Engineer: The target is 2-keto-4-pentenoate hydratase from an unclassified Achromobacter, possibly a single domain of it.

Target sequence: MVRVEPEIAFELAHDLPARDEPYSHAEIDAAITGARLALEVLGCRYAAPEHASLPELLADHMFNAGLVLGPRIASPDAAPANMAITLSVDGAEVEQHAGIHPNGHAKAGLYWLANFLREQGLGLTAGQHVITGSYAGYLDVPANRDVELAYGDLGILKVRFSFR

Starting minibinder: MSFEELVERAFEILDKAEKNNEPPTEEQQEVVQEALRQKLISRLSPQGKRGTINAHKAQRFVEAIDDRKKRGMSEDDVEFLREALEAFQ

Predicted complex (target, then binder):
């Protein structure tokens, strides 16, 4: 089983470097290429997560998670606060979750991060992806099977995790 | 104080609090929180290019640190902060 989190990813088209003035939402919006369905892959490092504390999980997942990019959504604003997350395996629906964004808005974390980094003398770099929170916590999906995740009306992310 | 000295001091404060079964003072707590903040910032540095940042988890981590700074520390908070500090080693 592979542990995953269904999220939205934003890609930076331009740097958002450190500066003294806050970035407006419009400035941040202008710096992204667009948004995609995304799946954060939590990996096998914590196959027994009861052995890892919450601080350990948060620190590890901020930078060590894999990313599966799905199709582009209609606009960076298309993701609703709530949408069903439907898991299908080999063409058969196996689970459905009432998906809820943890911040109520898919871009909220991006806006926070850009200004948090700016305040620290850091920035975001063109080409980076920013994922902003799972709609359904985490899901365990089978390896070596055709997995589909439907994100409400936004589209379907298709993936197959191959392990040898 | 260097970053490494700050981290070492933070561990000493947490060890002392646990050994003595007493919460850190407000001043000692600030040292621990600054060590954690500096650890997070070092992981967010653009010098080592990283492909993906999880903004929600970063925000939750900062908020958890800030919440404990504002409300003071219990014994459970000392354990939480030690685990957080260790997670960035």
């Amino acid at each position: 089983m592979v542990r995953v989190e269904p999220e939205i990813a934003f890609e930076l088209a331009h740097d958002l470097p450190a500066r003294d003035e806050p970035y407006s939402h419009a400035e941040i919006d202008a710096a992204i290429t667009g948004a995609r369905l995304a799946l954060e892959v939590l990996g096998c490092r914590y196959a027994a997560p009861e052995h890892a504390s919450l601080p350990e999980l948060l620190a590890d997942h901020m930078f060590n998670a894999g990313l599966v990019l799905g199709p582009r959504i209609a606009s960076p604003d298309a993701a609703p606060a709530n949408m069903a997350i439907t898991l299908s395996v080999d063409g058969a629906e196996v689970e459905q979750h009432a998906g809820i964004h943890p911040n109520g808005h898919a871009k909220a974390g991006l806006y926070w991060l850009a200004n948090f980094l700016r305040e620290q003398g850091l920035g975001l770099t063109a080409g980076q992806h920013v994922i902003t929170g799972s709609y359904a916590g985490y899901l365990d999906v089978p390896a070596n099977r055709d997995v589909e995740l439907a994100y409400g009306d936004l589209g379907i992310l298709k993936v197959r995790f191959s392990f040898r | 104080m260097s970053f490494e000295e700050l981290v070492e001091r933070a561990f000493e404060i947490l060890d002392k609090a646990e050994k003595n079964n007493e919460p850190p003072t407000e001043e000692q707590q600030e040292v621990v929180q600054e060590a954690l903040r500096q650890k997070l910032i070092s992981r967010l540095s653009p010098q080592g290019k990283r492909g993906t940042i999880n903004a929600h988890k970063a925000q939750r981590f900062v908020e958890a640190i800030d919440d404990r700074k504002k409300r003071g520390m219990s014994e459970d908070d000392v354990e939480f902060l030690r685990e957080a500090l260790e997670a960035f080693q």

Analyst: All structures and binding effects here are computed, and would need experiments to confirm them.

Engineer: The first round combines L40F, E83H and F88Y. Do they strengthen the binder's predicted hold on the target?

Analyst: No, predicted binding stays roughly where it was. In the binder's second helix, F40 keeps leucine's contacts with target M62 and F116 and adds F63. In the fourth helix, Y88 leaves target A59 and M62 for R45, while H83, like the glutamate, only grazes the target. Binder H56 also loses target T132. The starting design remains the template, the best design so far.

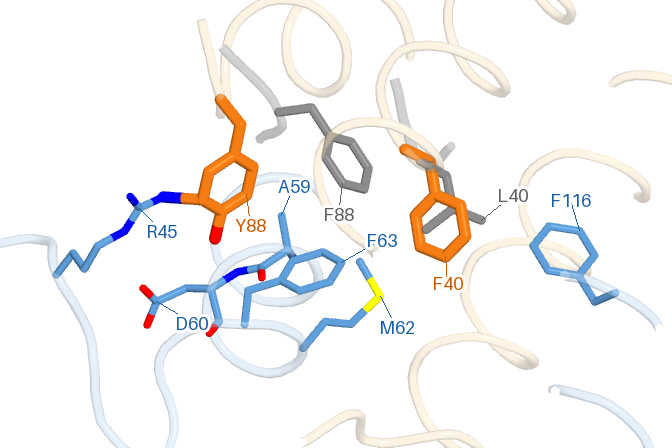
F88Y and L40F near target R45, A59, M62, F63 and F116, with old side chains in gray, new ones in orange and target residues in blue. Dashes in these pictures mark polar contacts in a single prediction; the description keeps to bonds found in a majority of the models.

Engineer: Is the N54D variant predicted to bind more strongly?

Analyst: No, it appears comparable. This residue lies in the loop before the binder's third helix. Asparagine hydrogen-bonds to target E40 and rests against I131. Aspartate keeps the I131 contact but gives up the bond and puts a negative charge near target E5, E7 and E40. That looks unfavorable, and the contacts don't explain why it is tolerated.

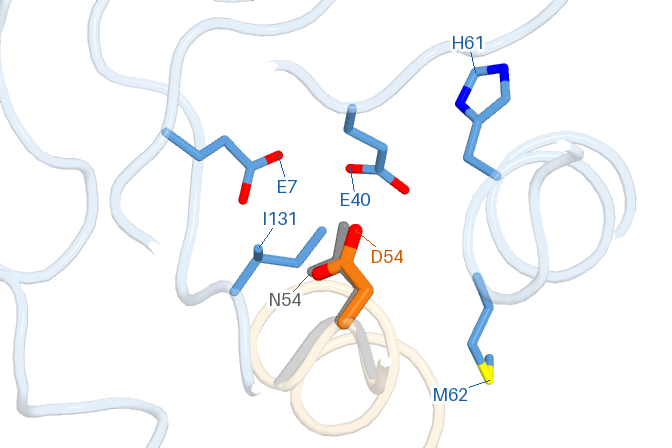
N54D with target E7, E40, H61, M62 and I131.

Engineer: Does Q59E bring stronger predicted binding than the template's?

Analyst: No, the prediction matches the template. Glutamine and glutamate both lie against target W112 from the third helix. Their shapes are similar, so the contact probably depends little on the charge at the tip.

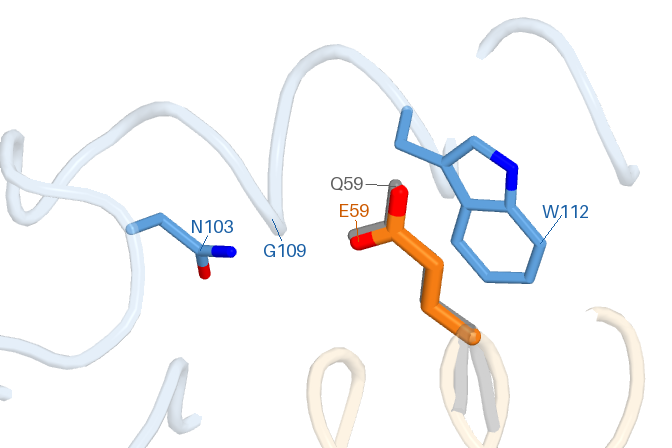
Q59E with target N103, G109 and W112.

Engineer: I'm tempted to drop I53V. Would I miss a better predicted binder?

Analyst: No, it is expected to bind about the same. Valine preserves this loop residue's contact with target L113 and its backbone hydrogen bonds to H129 and I131 in a target strand. A slightly shorter branched, nonpolar side chain seems to do the same job.

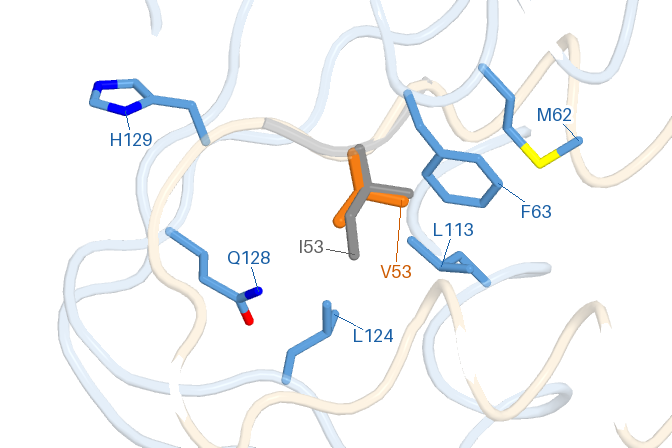
I53V with target L113, L124, Q128 and H129.

Engineer: Does R50N tighten the modelled hold?

Analyst: No, predicted binding hardly moves. In the same loop, arginine only brushes target Q128, and asparagine only brushes G127. Binder F61 loses its contact with target L58, at no apparent cost.

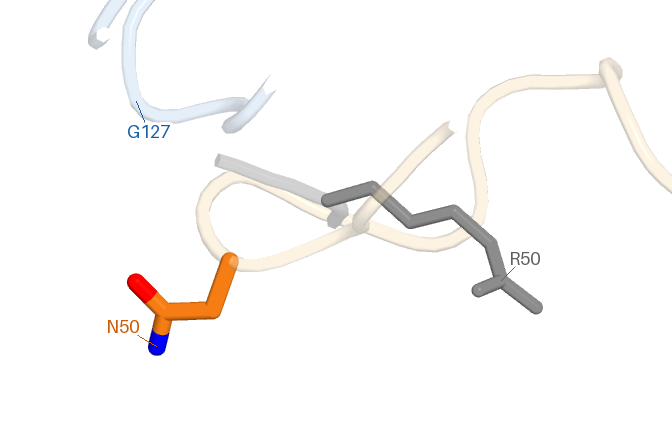
R50N near target G127, with the old binder superposed on the new pose.

Engineer: Is the K49E variant expected to bind more strongly?

Analyst: No, it comes out comparable. The loop lysine barely reaches target A126, and glutamate makes no lasting contact. With so little interaction, reversing the charge probably has little to disturb.

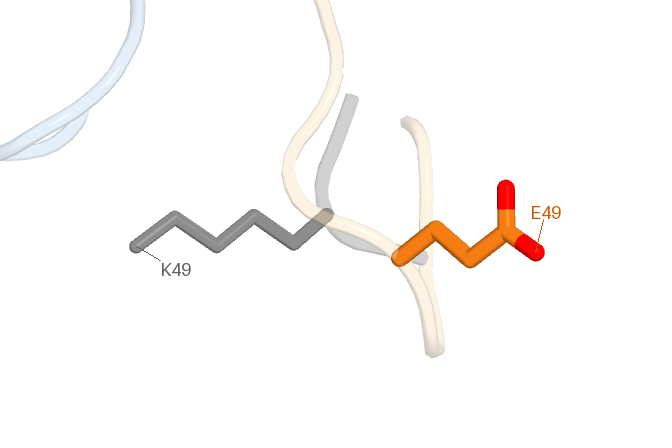
K49E with the old binder superposed on the new pose and no target residue close enough to draw.

Engineer: Does A87N give stronger binding than the template?

Analyst: No, computed binding is about level. Alanine in the fourth helix sits against target E56, whereas the larger, polar asparagine just skims P55. Binder E83 picks up a contact with P55, which may offset the loss.

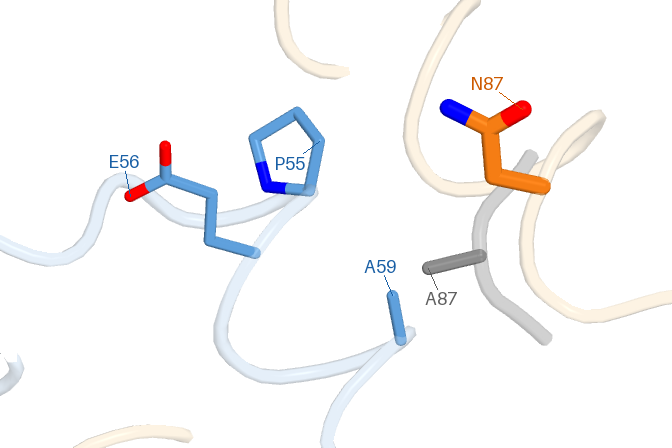
A87N with target P55, E56 and A59.

Engineer: If I leave out A87R, do I miss a better binder?

Analyst: No, it is predicted to bind about the same. Arginine could in principle pair with target E56, but it loses alanine's contact there and finds no steady partner. Binder F61 also comes away from target M62. Both replacements suggest that position 87 contributes little.

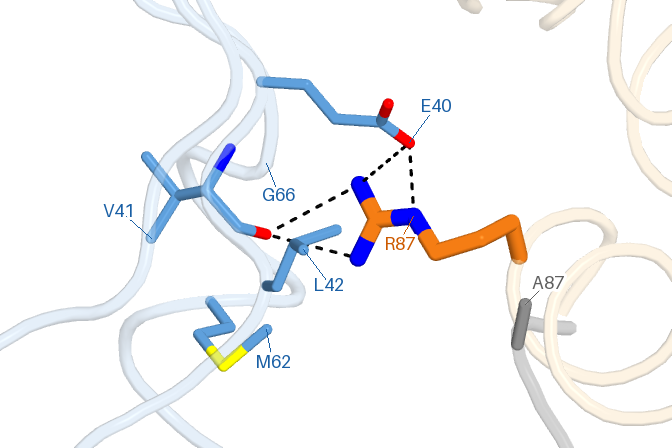
A87R with target E40, V41, L42, M62 and G66, the old binder superposed on the new pose.

Engineer: Does G51D strengthen the hold on the target?

Analyst: No, predicted binding is essentially unchanged. This loop residue hydrogen-bonds to target H129 backbone to backbone, which aspartate does just as glycine did. The added side chain finds no partner.

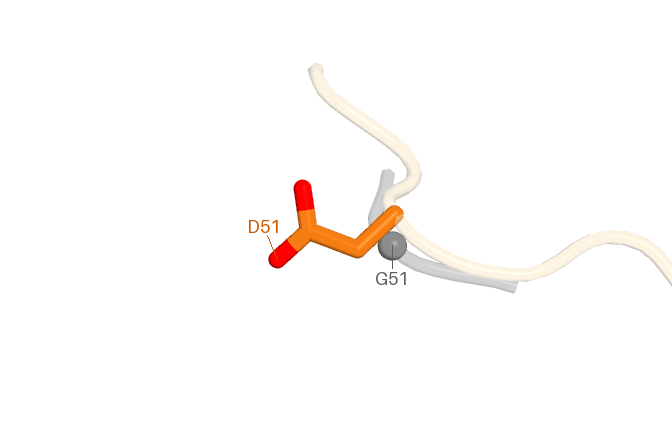
G51D, with no target residue close enough to draw.

Engineer: Is a variant with R50Y, N54F and Q59I predicted to bind more strongly?

Analyst: No, it appears to bind more weakly. Y50 still only grazes target Q128, and I59 still meets W112. F54 keeps I131 but replaces the hydrogen bond to target E40 with simple packing. Binder H56 shifts from target P102 to bond with E7 and E40, binder I41 gains F116, and binder F61 loses M62. A bulky nonpolar ring may fit poorly among those acidic residues, but no substitution can be singled out. None is carried forward.

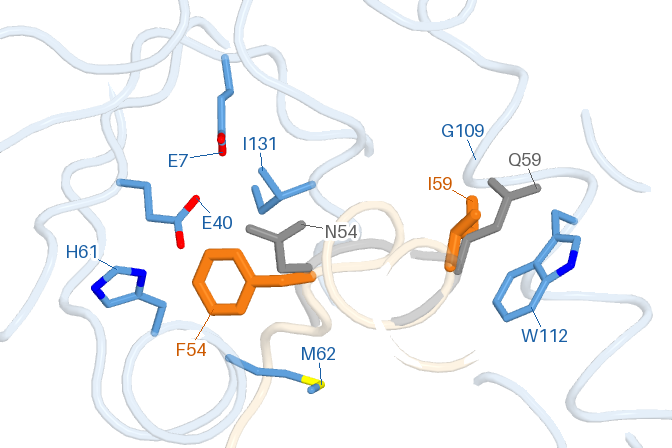
N54F and Q59I with target E7, E40, G109, W112 and I131.

Engineer: Does F88Y on its own improve on the template's binding?

Analyst: No, the two are predicted to be alike. Phenylalanine contacts target A59 and M62, while tyrosine, with its added hydroxyl, settles against F63. Binder F80 gains target L54. This looks like an even exchange of nonpolar contacts.

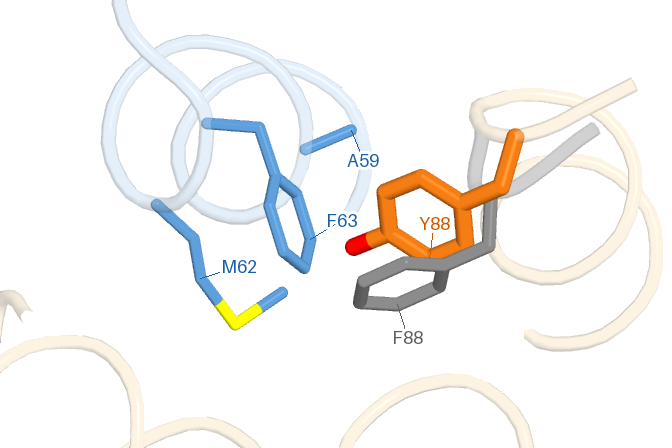
F88Y with target A59, M62 and F63, the old binder superposed on the new pose.

Engineer: I'm inclined to drop I41A. Would that mean missing a better binder?

Analyst: Yes, keep it, as it is predicted to bind far better. Isoleucine in the second helix lies against target Q120 and L122, whereas alanine meets F116 and Q120. Binder R37 now rests on target F116 and forms a salt bridge with E119, and binder S45 takes over the L122 contact. The likely explanation is that the bulky isoleucine held the helix away, and a methyl group lets its neighbors settle onto the target. This becomes the template.

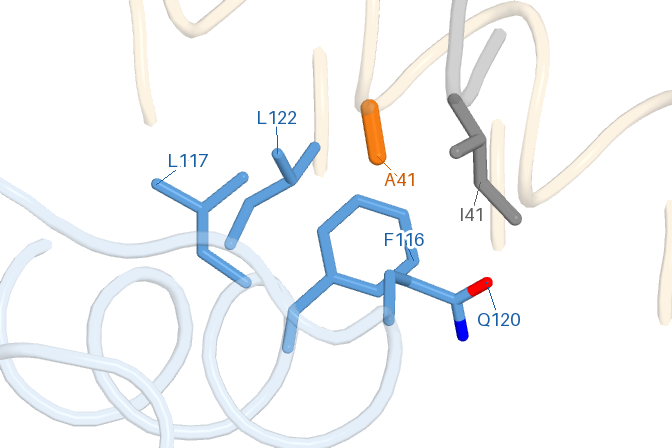
I41A with target F116, L117, Q120 and L122.

Engineer: Does I53F strengthen that template's hold?

Analyst: No, predicted binding gets much weaker. The backbone bonds to target H129 and I131 survive, but the ring lies against Q128 and abandons L113. Binder K57 loses target L58 and H61, and binder F61 loses M62. Since valine is tolerated here, phenylalanine is probably too large for the space beside L113 and displaces the next helix. Isoleucine stays.

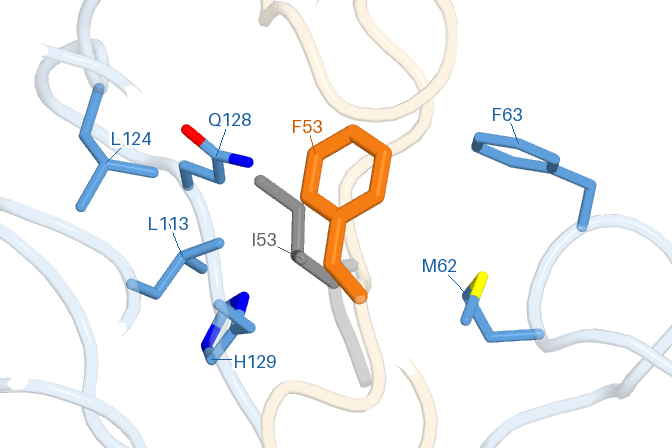
I53F with target M62, F63, L113, L124, Q128 and H129.

Engineer: Is the T52A variant predicted to bind more strongly?

Analyst: Yes, it appears to bind more strongly. Alanine touches the same target residues as threonine: L67, H129 and I131. Earlier in the loop, however, the backbone of binder Q47 now hydrogen-bonds to target Q128, and that of G48 to H129. Binder K57 loses target L58 and H61. Removing threonine's branch may let the loop lie more snugly along the strand. T52A joins I41A in the template.

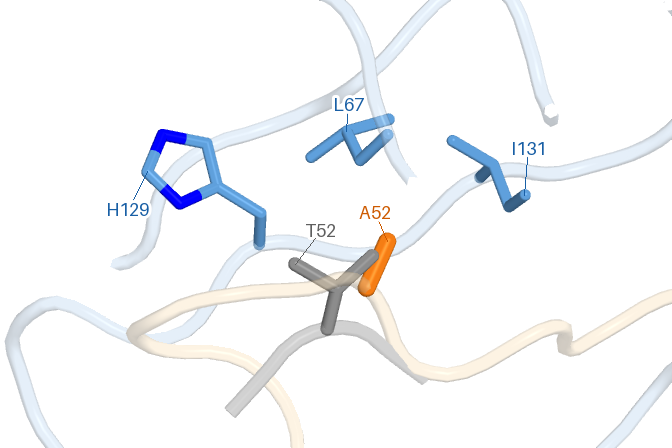
T52A with target L67, H129 and I131.

Engineer: Do Q38K, N54D and F88M together bring stronger binding than the template's?

Analyst: Yes, stronger binding is predicted. K38 in the second helix only skims target Q120, as glutamine did. D54 again trades its hydrogen bond for a place near like charges, keeping target I131. The flexible, nonpolar M88 holds target F63 and releases A59. Binder L40 gains target F116 and binder K57 regains L58, while binder E83 loses P55. N54D alone was neutral on the starting design, and these contacts don't reveal which substitution helps. All three enter the template.

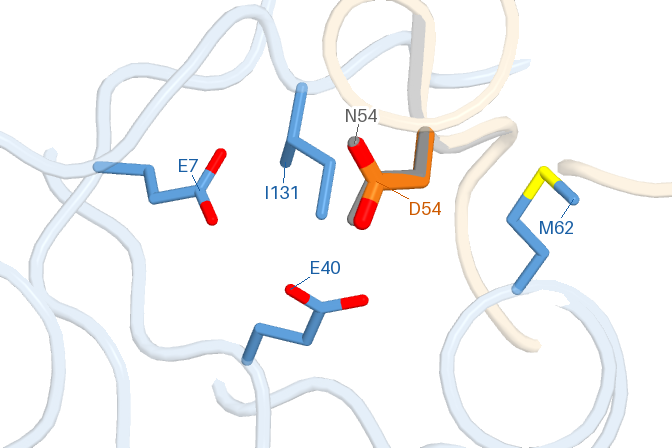
N54D with target E7, E40, M62 and I131.

Engineer: Suppose I drop I53S. Would I miss a better binder?

Analyst: No, drop it, because predicted binding falls sharply. Serine keeps the backbone bonds to the strand and hydrogen-bonds to target Q128, but loses L113. Binder L44 and G51 gain backbone bonds and S45 reaches target L117, yet binder S45 and Q47 lose their bonds to Q128 and R37 loses its salt bridge to E119. Serine and phenylalanine both give up L113 while valine retains it, which suggests that this nonpolar contact anchors the loop.

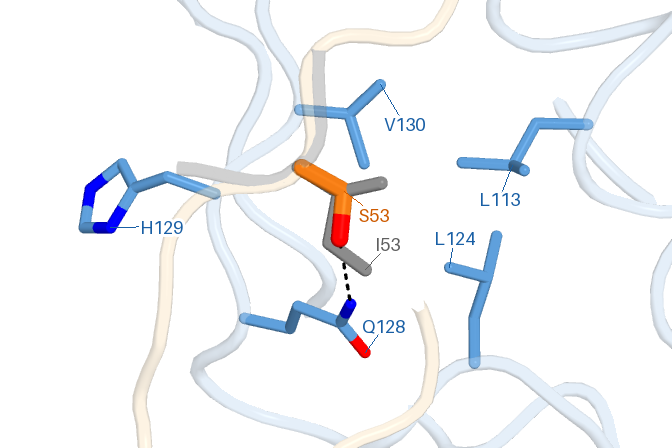
I53S with target L113, L124, Q128, H129 and V130.

Engineer: Do A41S, S42G and D54K strengthen the hold on the target?

Analyst: No, predicted binding is far weaker. S41 keeps target F116 and Q120, and G42, like the serine before it, hardly reaches L122. K54 removes the like-charge pairing and lies against target E40, M62 and I131, but forms no salt bridge. Binder Q47 loses its bond to target Q128, and binder K57 loses L58. A hydroxyl beside F116, a helix-loosening glycine or a crowding lysine could each be responsible. The template stays as it was.

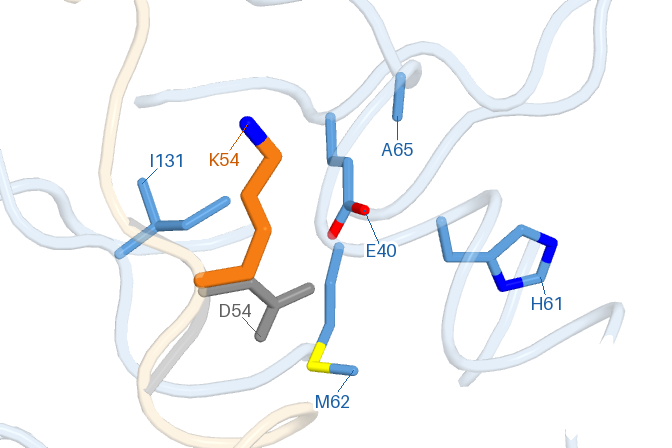
D54K with target E40, H61, M62, A65 and I131.

Engineer: Which design comes out best overall?

Analyst: The one carrying Q38K, I41A, T52A, N54D and F88M. It is predicted to bind far better than the start, with a confidently modelled interface.

Final sequence: MSFEELVERAFEILDKAEKNNEPPTEEQQEVVQEALRKKLASRLSPQGKRGAIDAHKAQRFVEAIDDRKKRGMSEDDVEFLREALEAMQ

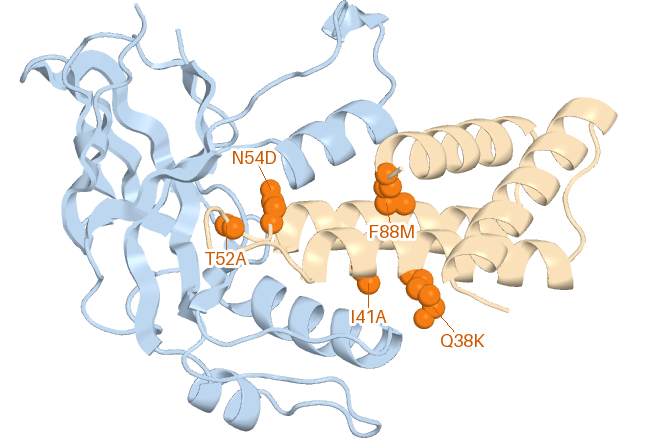
The whole final complex, with the target in pale blue, the binder in pale orange and side chains that differ from the start as orange spheres.

Engineer: What does this target want from a binder?

Analyst: The predictions favor a loop that pairs its backbone with target H129 and I131, through binder G48, I53 and A55. Position 53 needs a medium, branched, nonpolar side chain against target L113, either isoleucine or valine. Alanine is favored at 41 and 52, apparently because it lets neighboring residues engage, including binder R37 with target E119.

Around that loop, binder L40, F61, V62, F80 and M88 cover a nonpolar target surface made of P55, L58, M62, F63, W112 and F116. Binder K57 pairs with target E5 and E40, and binder H56 bonds to target N103. Of these binder positions, only 40 and 88 are varied, so the preferences of the rest are untested. Single substitutions at 49, 50, 51, 59 and 87 make little predicted difference.

The predictions argue against phenylalanine or serine at 53, and against the branched isoleucine at 41 and threonine at 52. Phenylalanine and lysine at 54 deserve caution, though each appears only alongside other substitutions.